Mutating a minibinder against a Thiolapillus lytic transglycosylase

The target is a lytic transglycosylase domain-containing protein from Thiolapillus sp., and the site spans several of its helices and their adjoining loops.

Target sequence: MSALLTHSAVAADDNPLVVPGANSGYSLAECIQSAATFYGVSDLLIYVVAMQESGMDPYALNSNSEDIGIMQINSRWLPTLKQKAGITRNDLFDPCVNIHVGAWVLRGNMNRYGPTWRAVGAYNASARRPDLRERYARKIRKALSKIVGTDT

The starting minibinder, 63 residues long: MSKKKALDKFIAFMAVALGETEEEMKLAFKVQAKLLAESPDDSPKSIMTSEDAVRLVEKAKKK

The predicted pose of the binder on its target:
Amino acid sequence: MSALLTHSAVAADDNPLVVPGANSGYSLAECIQSAATFYGVSDLLIYVVAMQESGMDPYALNSNSEDIGIMQINSRWLPTLKQKAGITRNDLFDPCVNIHVGAWVLRGNMNRYGPTWRAVGAYNASARRPDLRERYARKIRKALSKIVGTDT
Amino acid sequence: MSKKKALDKFIAFMAVALGETEEEMKLAFKVQAKLLAESPDDSPKSIMTSEDAVRLVEKAKKK
């Protein structure tokens, strides 16, 4: 992996990757709650990231960057996912697997940067630039603010 | 799925899981979202759950 890729805390085993089996039959909400509990990440934050990334579409695929599934997991993670948990590219179209991987990425960022908006912004793995990560964090804050402010 | 429909389904699930009405769960989600969105950069954002938000709403109603 190039030095520009975000590493979770894989080498230190402080963020082990654990996902449900594919085709678990769990609802999206059950998957979000389970991932939130296991990784210690806000369930509403996971929900908002998934909505922002794909509109809750398990089959979303960004053809340019090859971001995959409901939380738009970047394909650069595939070697790590295979090594740590035997997760394949096709598994990332399973929404429960994808949601757990996304929460795992968020937890890794929080371990690296603290539980901060910087860690949320770092979820935008295609952007190594602080200004683009800050823009992503602002998008997530704006989405949260829409939940607060209106029925619109 | 629309954003409204997805959020309504998430609220409905969490209401059942936590033993709340959908109206109370919606209020708790608004409180949770506000606290997350308004948090300063150095506050713990990752650990507030929907259960935490329900407890905060319950406490506020007692005032």

The binder's first helix lies against target A29, I32 and Y47, and its second against target L44, L144 and I147. A loop then runs past target S42, and the third helix meets target D43. Below, mutated residues always belong to the binder, and the partners they touch belong to the target. All structures and outcomes here are computed, not measured.

We begin with F13K+L36Q+D41E. F13 in the first helix rests on target A29, L36 in the second leans on L144, and loop residue D41 has no steady partner. Predicted affinity is much lower than at the start. The model cannot place this binder reliably, but trading two hydrophobic contacts for polar side chains is a plausible cause.

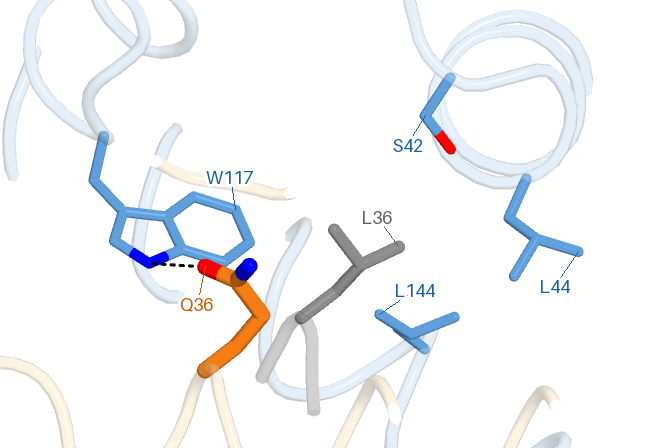
L36Q near S42, L44, W117 and L144, with the old side chain gray, the new one orange and target residues blue. Here and below, any dashes link polar atoms that lie close in one sampled model; a bond that most other predictions lack is treated as absent in the text.

D41E+I47K alters the loop, where D41 makes no consistent contact and I47 just grazes target G40. The pair is predicted to weaken binding greatly. No dependable pose emerges, and the sparse original contacts do not explain the loss.

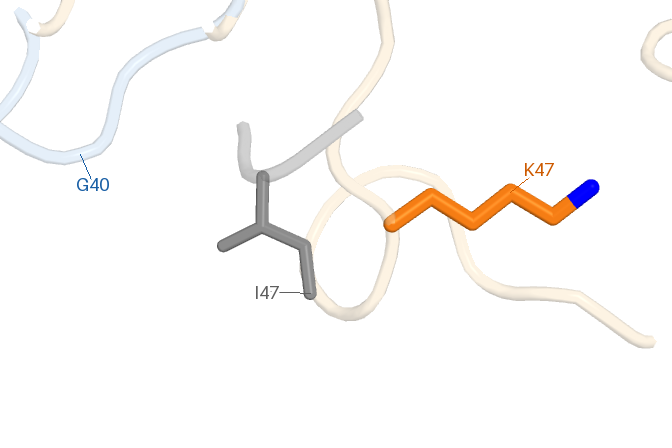
I47K beside target G40, with the variant laid onto the earlier pose.

Q32K replaces a second-helix glutamine that hydrogen-bonds to target S42 and D43 and lies against L44. Predicted binding is reduced, and the pose is uncertain. Lysine might seem a natural partner for D43, but it may lack the geometry needed here and cannot accept a hydrogen bond as glutamine can.

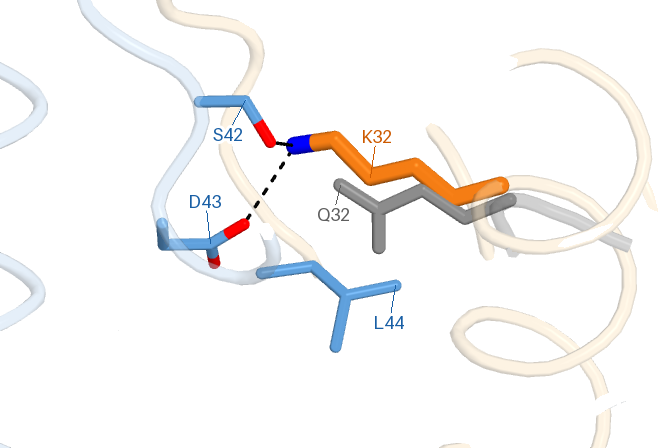
Q32K with target S42, D43 and L44.

S46F changes a loop serine that pairs backbone to backbone with target S42 and touches M110. It is predicted to improve binding and becomes the best design so far. The backbone bond survives, while the ring reaches M110, P115, T116, W117 and V120, probably filling a largely hydrophobic pocket that serine leaves empty.

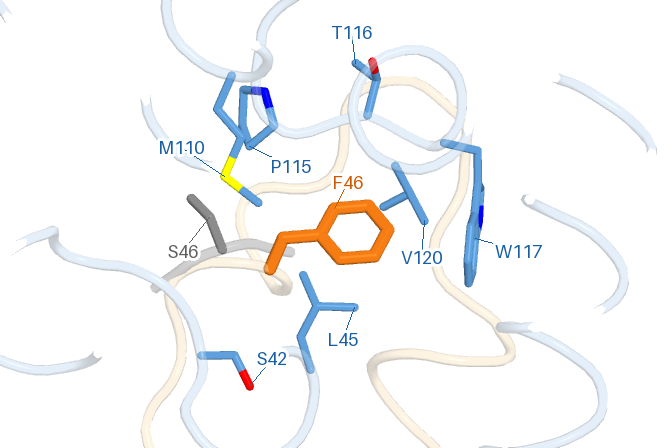
S46F among target S42, M110, P115, T116, W117 and V120.

On that background comes K34R+L36K+D41E. In the second helix, K34 lies along target V148 and L36 against L44 and L144, while D41 skims P115, T116 and W117. Predicted affinity is far lower, with no trustworthy pose. Putting a charge between two target leucines is a likely culprit, although the mutations are not separated.

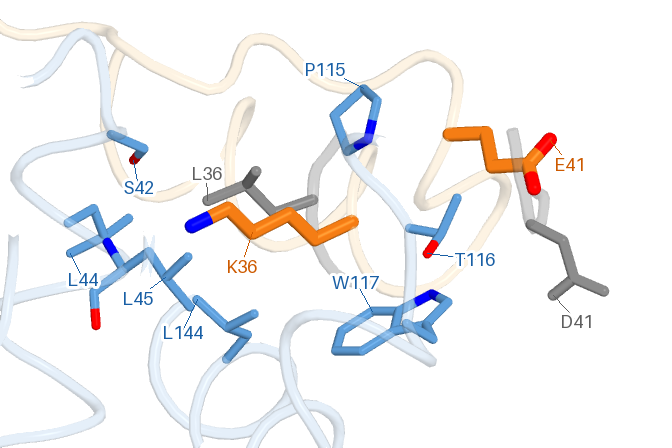
L36K+D41E overlaid on the earlier pose, near target L44, P115, W117 and L144.

A33Y enlarges a second-helix alanine that sits against target L144 and I147. This is expected to reduce affinity. The binder's placement becomes doubtful, and I suspect the helices approach too closely to admit a ring.

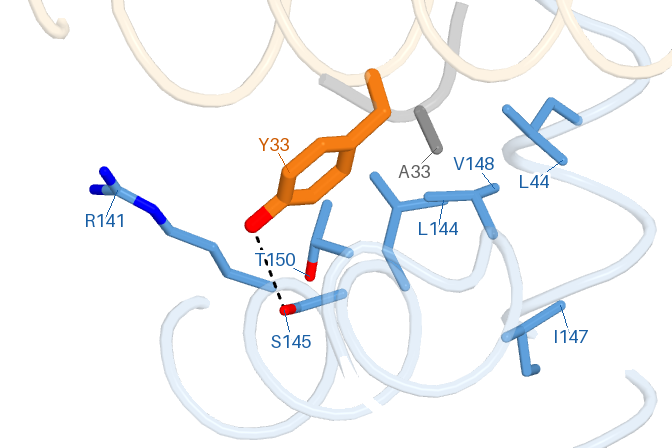
A33Y with target L44, L144, I147 and V148.

L7I+A33F+F46A touches three regions. L7 in the first helix contacts target Y47 and I147, with a backbone hydrogen bond to Y47; A33 meets L144 and I147; F46 occupies the pocket by W117. The combination is predicted to impair binding and gives no reliable pose. Crowding at 33 and an emptied pocket could both contribute.

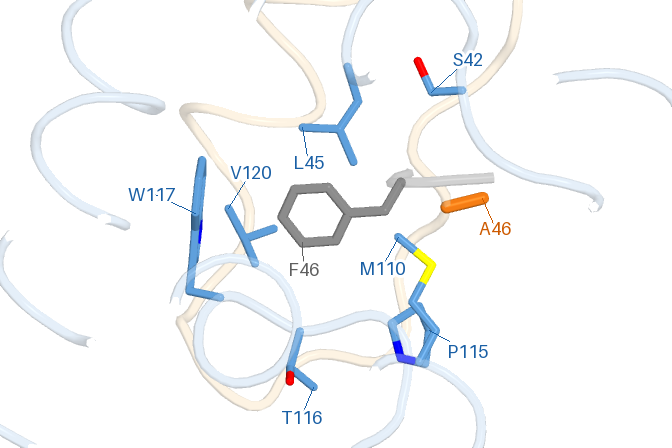
F46A superimposed on the earlier pose, near target M110, P115, W117 and V120.

In Q32E+A37I+D42E, the original Q32 bonds to target S42 and D43, A37 in the second helix touches L144 and bonds through its backbone to R141, and loop residue D42 brushes T116. Predicted binding is essentially unchanged, so the mutations are not kept. I37 adds packing against R141 and S145, but E32 brings a like charge close to D43, and binder S39 loses its backbone bonds to W117 and R141. Gains and losses may cancel.

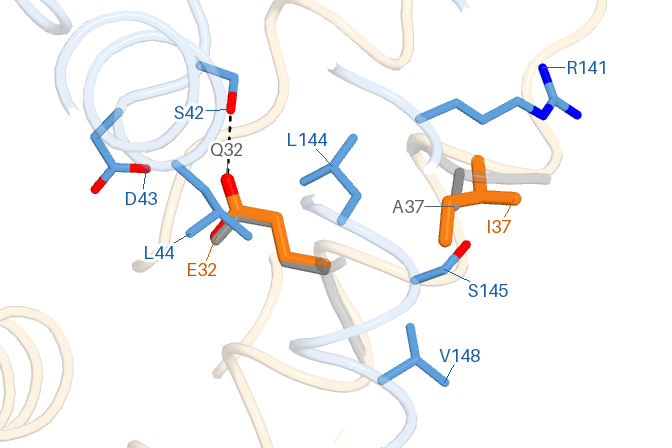
A37I+Q32E with target S42, D43, R141, L144 and S145.

K3W+S39Q+F46T replaces a first-helix lysine that hardly reaches target Y47, the loop serine whose backbone bonds to W117 and R141, and the phenylalanine in the pocket. Predicted affinity is lower. W3 gains Y47, V48, M51 and A143, Q39 adds a bond to the P115 backbone, and binder D41 forms a salt bridge with R141. T46, however, holds neither the pocket nor S42, which seems to outweigh those additions.

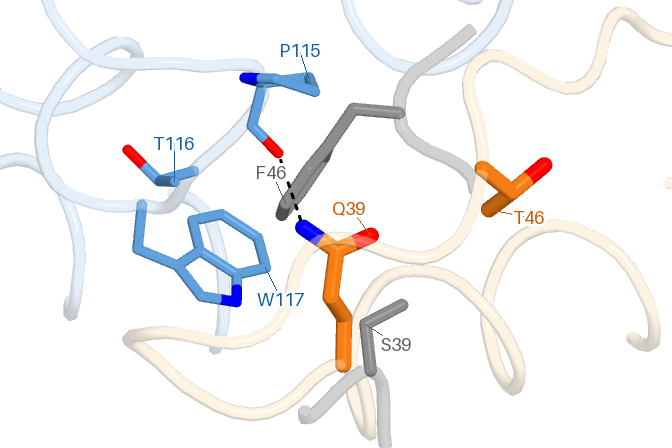
F46T+S39Q near target P115, T116 and W117, with the old binder laid onto the new pose.

F46W+S50N changes the same pocket residue along with the third-helix serine that bonds to target D43 through both backbone and side chain. Together they are predicted to weaken binding. W46 still reaches P115, W117 and V120 but loses M110, T116 and the backbone pairing with S42, and N50 loses the backbone bond to D43. The larger side chains may displace the loop, though either could be responsible.

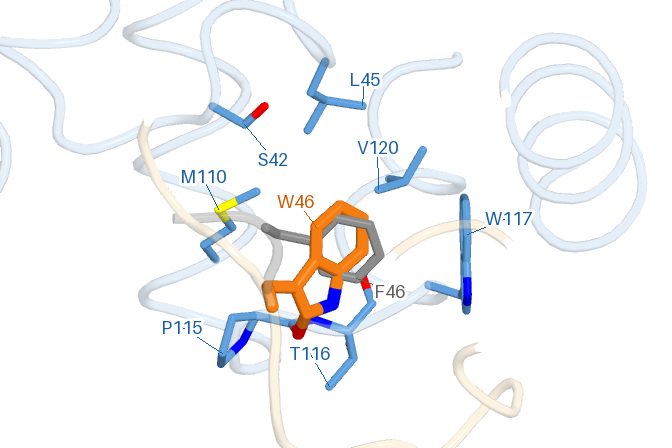
F46W among target S42, L45, M110, P115, W117 and V120.

F13E puts an acid in place of the first-helix ring lying on target A29 and E30. Predicted binding is improved, and the mutation joins S46F in the best design so far. E13 touches S27 and hydrogen-bonds to the backbone of A29, against which binder M14 now also settles. The carboxylate probably caps the start of this target helix, where free backbone amides welcome a negative charge.

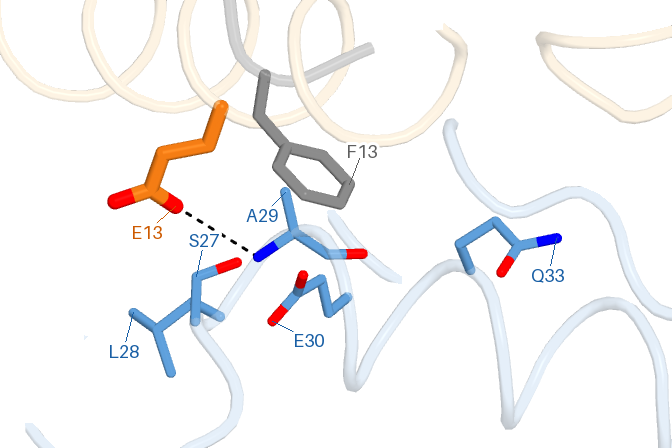
F13E beside target S27, L28, A29 and E30.

Next is A6L+S39A. A6 in the first helix only grazes target Y47 and M51, and S39 holds W117 and R141 through its backbone. Predicted affinity is much higher, and both mutations are carried forward. L6 nestles against M51 and M56, while A39 retains the backbone bonds. Elsewhere, binder E13 adds a bond to the L28 backbone and L36 gains L45 and W117, though Q32 loses its bond to S42. Covering the methionines is an attractive explanation, but S39A may share the credit.

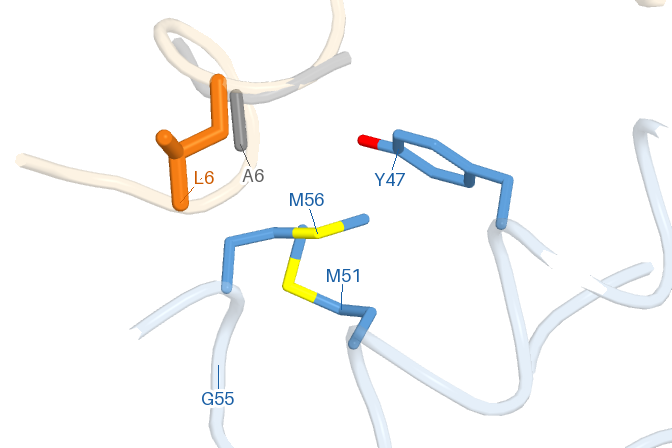
A6L with target Y47, M51, G55 and M56.

M14N+E51Y swaps a first-helix methionine resting on target A29 and Q33 and a third-helix glutamate at the fringe of Q33. This is expected to reduce affinity sharply. N14 hydrogen-bonds to Q33 but gives up the packing, Y51 finds no steady partner, and binder E13 and L36 lose their new contacts with L28 and W117, respectively. An exposed hydrogen bond is probably poor compensation for methionine's nonpolar surface.

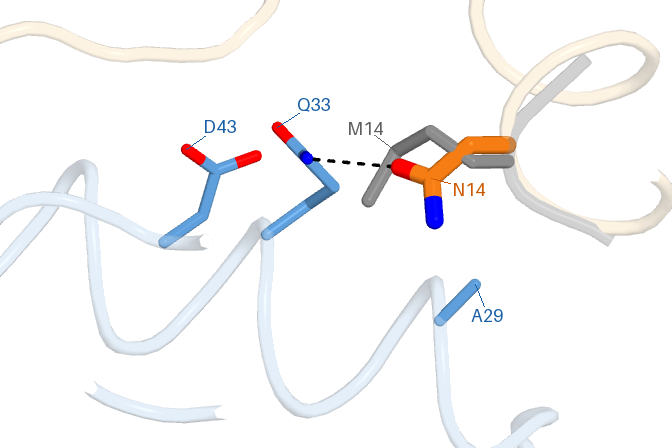
M14N near target A29, Q33 and D43.

F10D+F46I replaces two rings: F10 in the first helix, set among target L28, A29, I32 and Y47, and F46 in the pocket by W117. Predicted binding is greatly reduced, and no convincing pose is found. Aspartate would be costly to bury in that hydrophobic patch, and isoleucine may fit the pocket poorly.

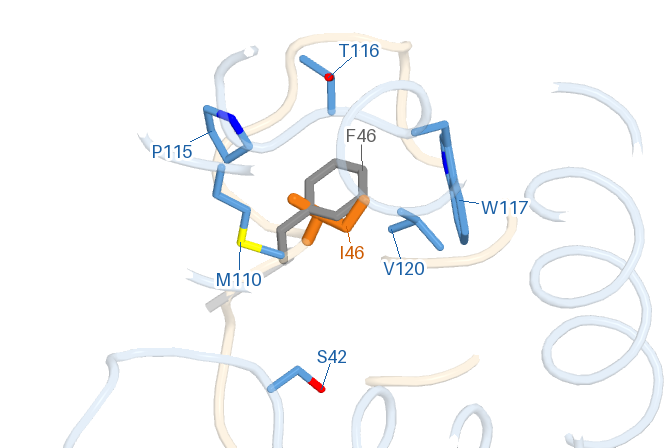
F46I with target S42, M110, P115, W117 and V120.

S50N now comes alone, changing the serine that grips target D43 by backbone and side chain. It is predicted to impair binding severely. N50 keeps both bonds and even packs against D43, so the local contacts do not explain the result. Binder L7 loses its bond to Y47, E13 its bond to L28, and L36 its contact with W117, suggesting that the extra bulk shifts the whole binder.

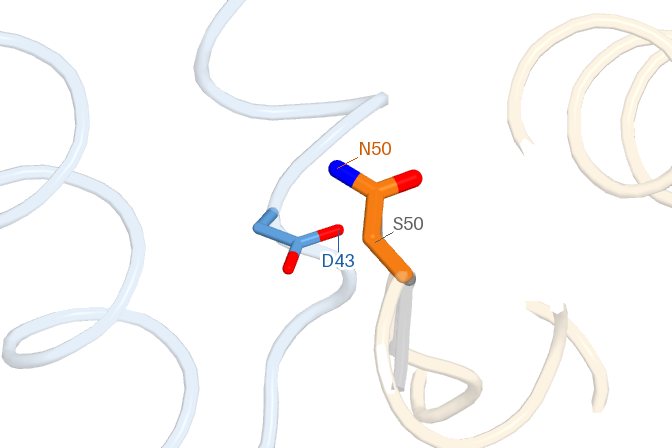
S50N beside target D43.

In F10Y+F29I+K45A, F10 starts out against target L28, A29, I32 and Y47, F29 in the second helix covers L44, and loop residue K45 scarcely meets S42. The set is predicted to strengthen binding and is kept. Y10 retains all but L28, I29 still covers L44, and A45 stays peripheral, while binder A33 loses L144. These contacts offer no clear reason for the gain, and no single mutation can claim it.

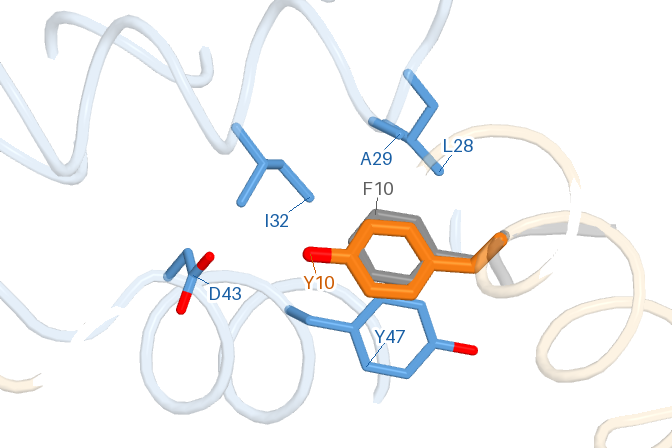
F10Y among target L28, A29, I32, D43 and Y47.

The best design overall carries A6L+F10Y+F13E+F29I+S39A+K45A+S46F. Its predicted affinity is much higher than that of the start, and its interface is modelled with confidence.

Final sequence: MSKKKLLDKYIAEMAVALGETEEEMKLAIKVQAKLLAEAPDDSPAFIMTSEDAVRLVEKAKKK

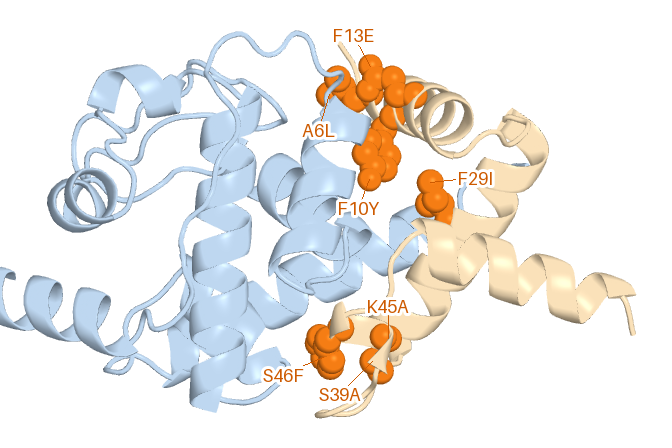
The final complex, with the target pale blue, the binder pale orange and side chains that differ from the start as orange spheres.

Against this target, the predictions favor a first helix with a hydrophobic face: leucine at 6 for target M51 and M56, L7 and an aromatic residue at 10 around Y47, and methionine at 14 over A29. Beside that face, they favor glutamate at 13 to meet the backbone of L28 and A29. The second helix does well with a hydrophobic residue at 29 on target L44, glutamine at 32 beside D43, a small residue at 33 and leucine at 36. In the loop, phenylalanine at 46 suits the pocket by target W117 best of those tried while keeping the backbone pairing with S42, and serine at 50 is preferred for D43.

The predictions argue against rings at 33, lysine at 32 and asparagine at 50. Less directly, since the evidence comes from combined mutations, they also discourage replacing F46 or putting charged or amide side chains at 10, 14 and 36.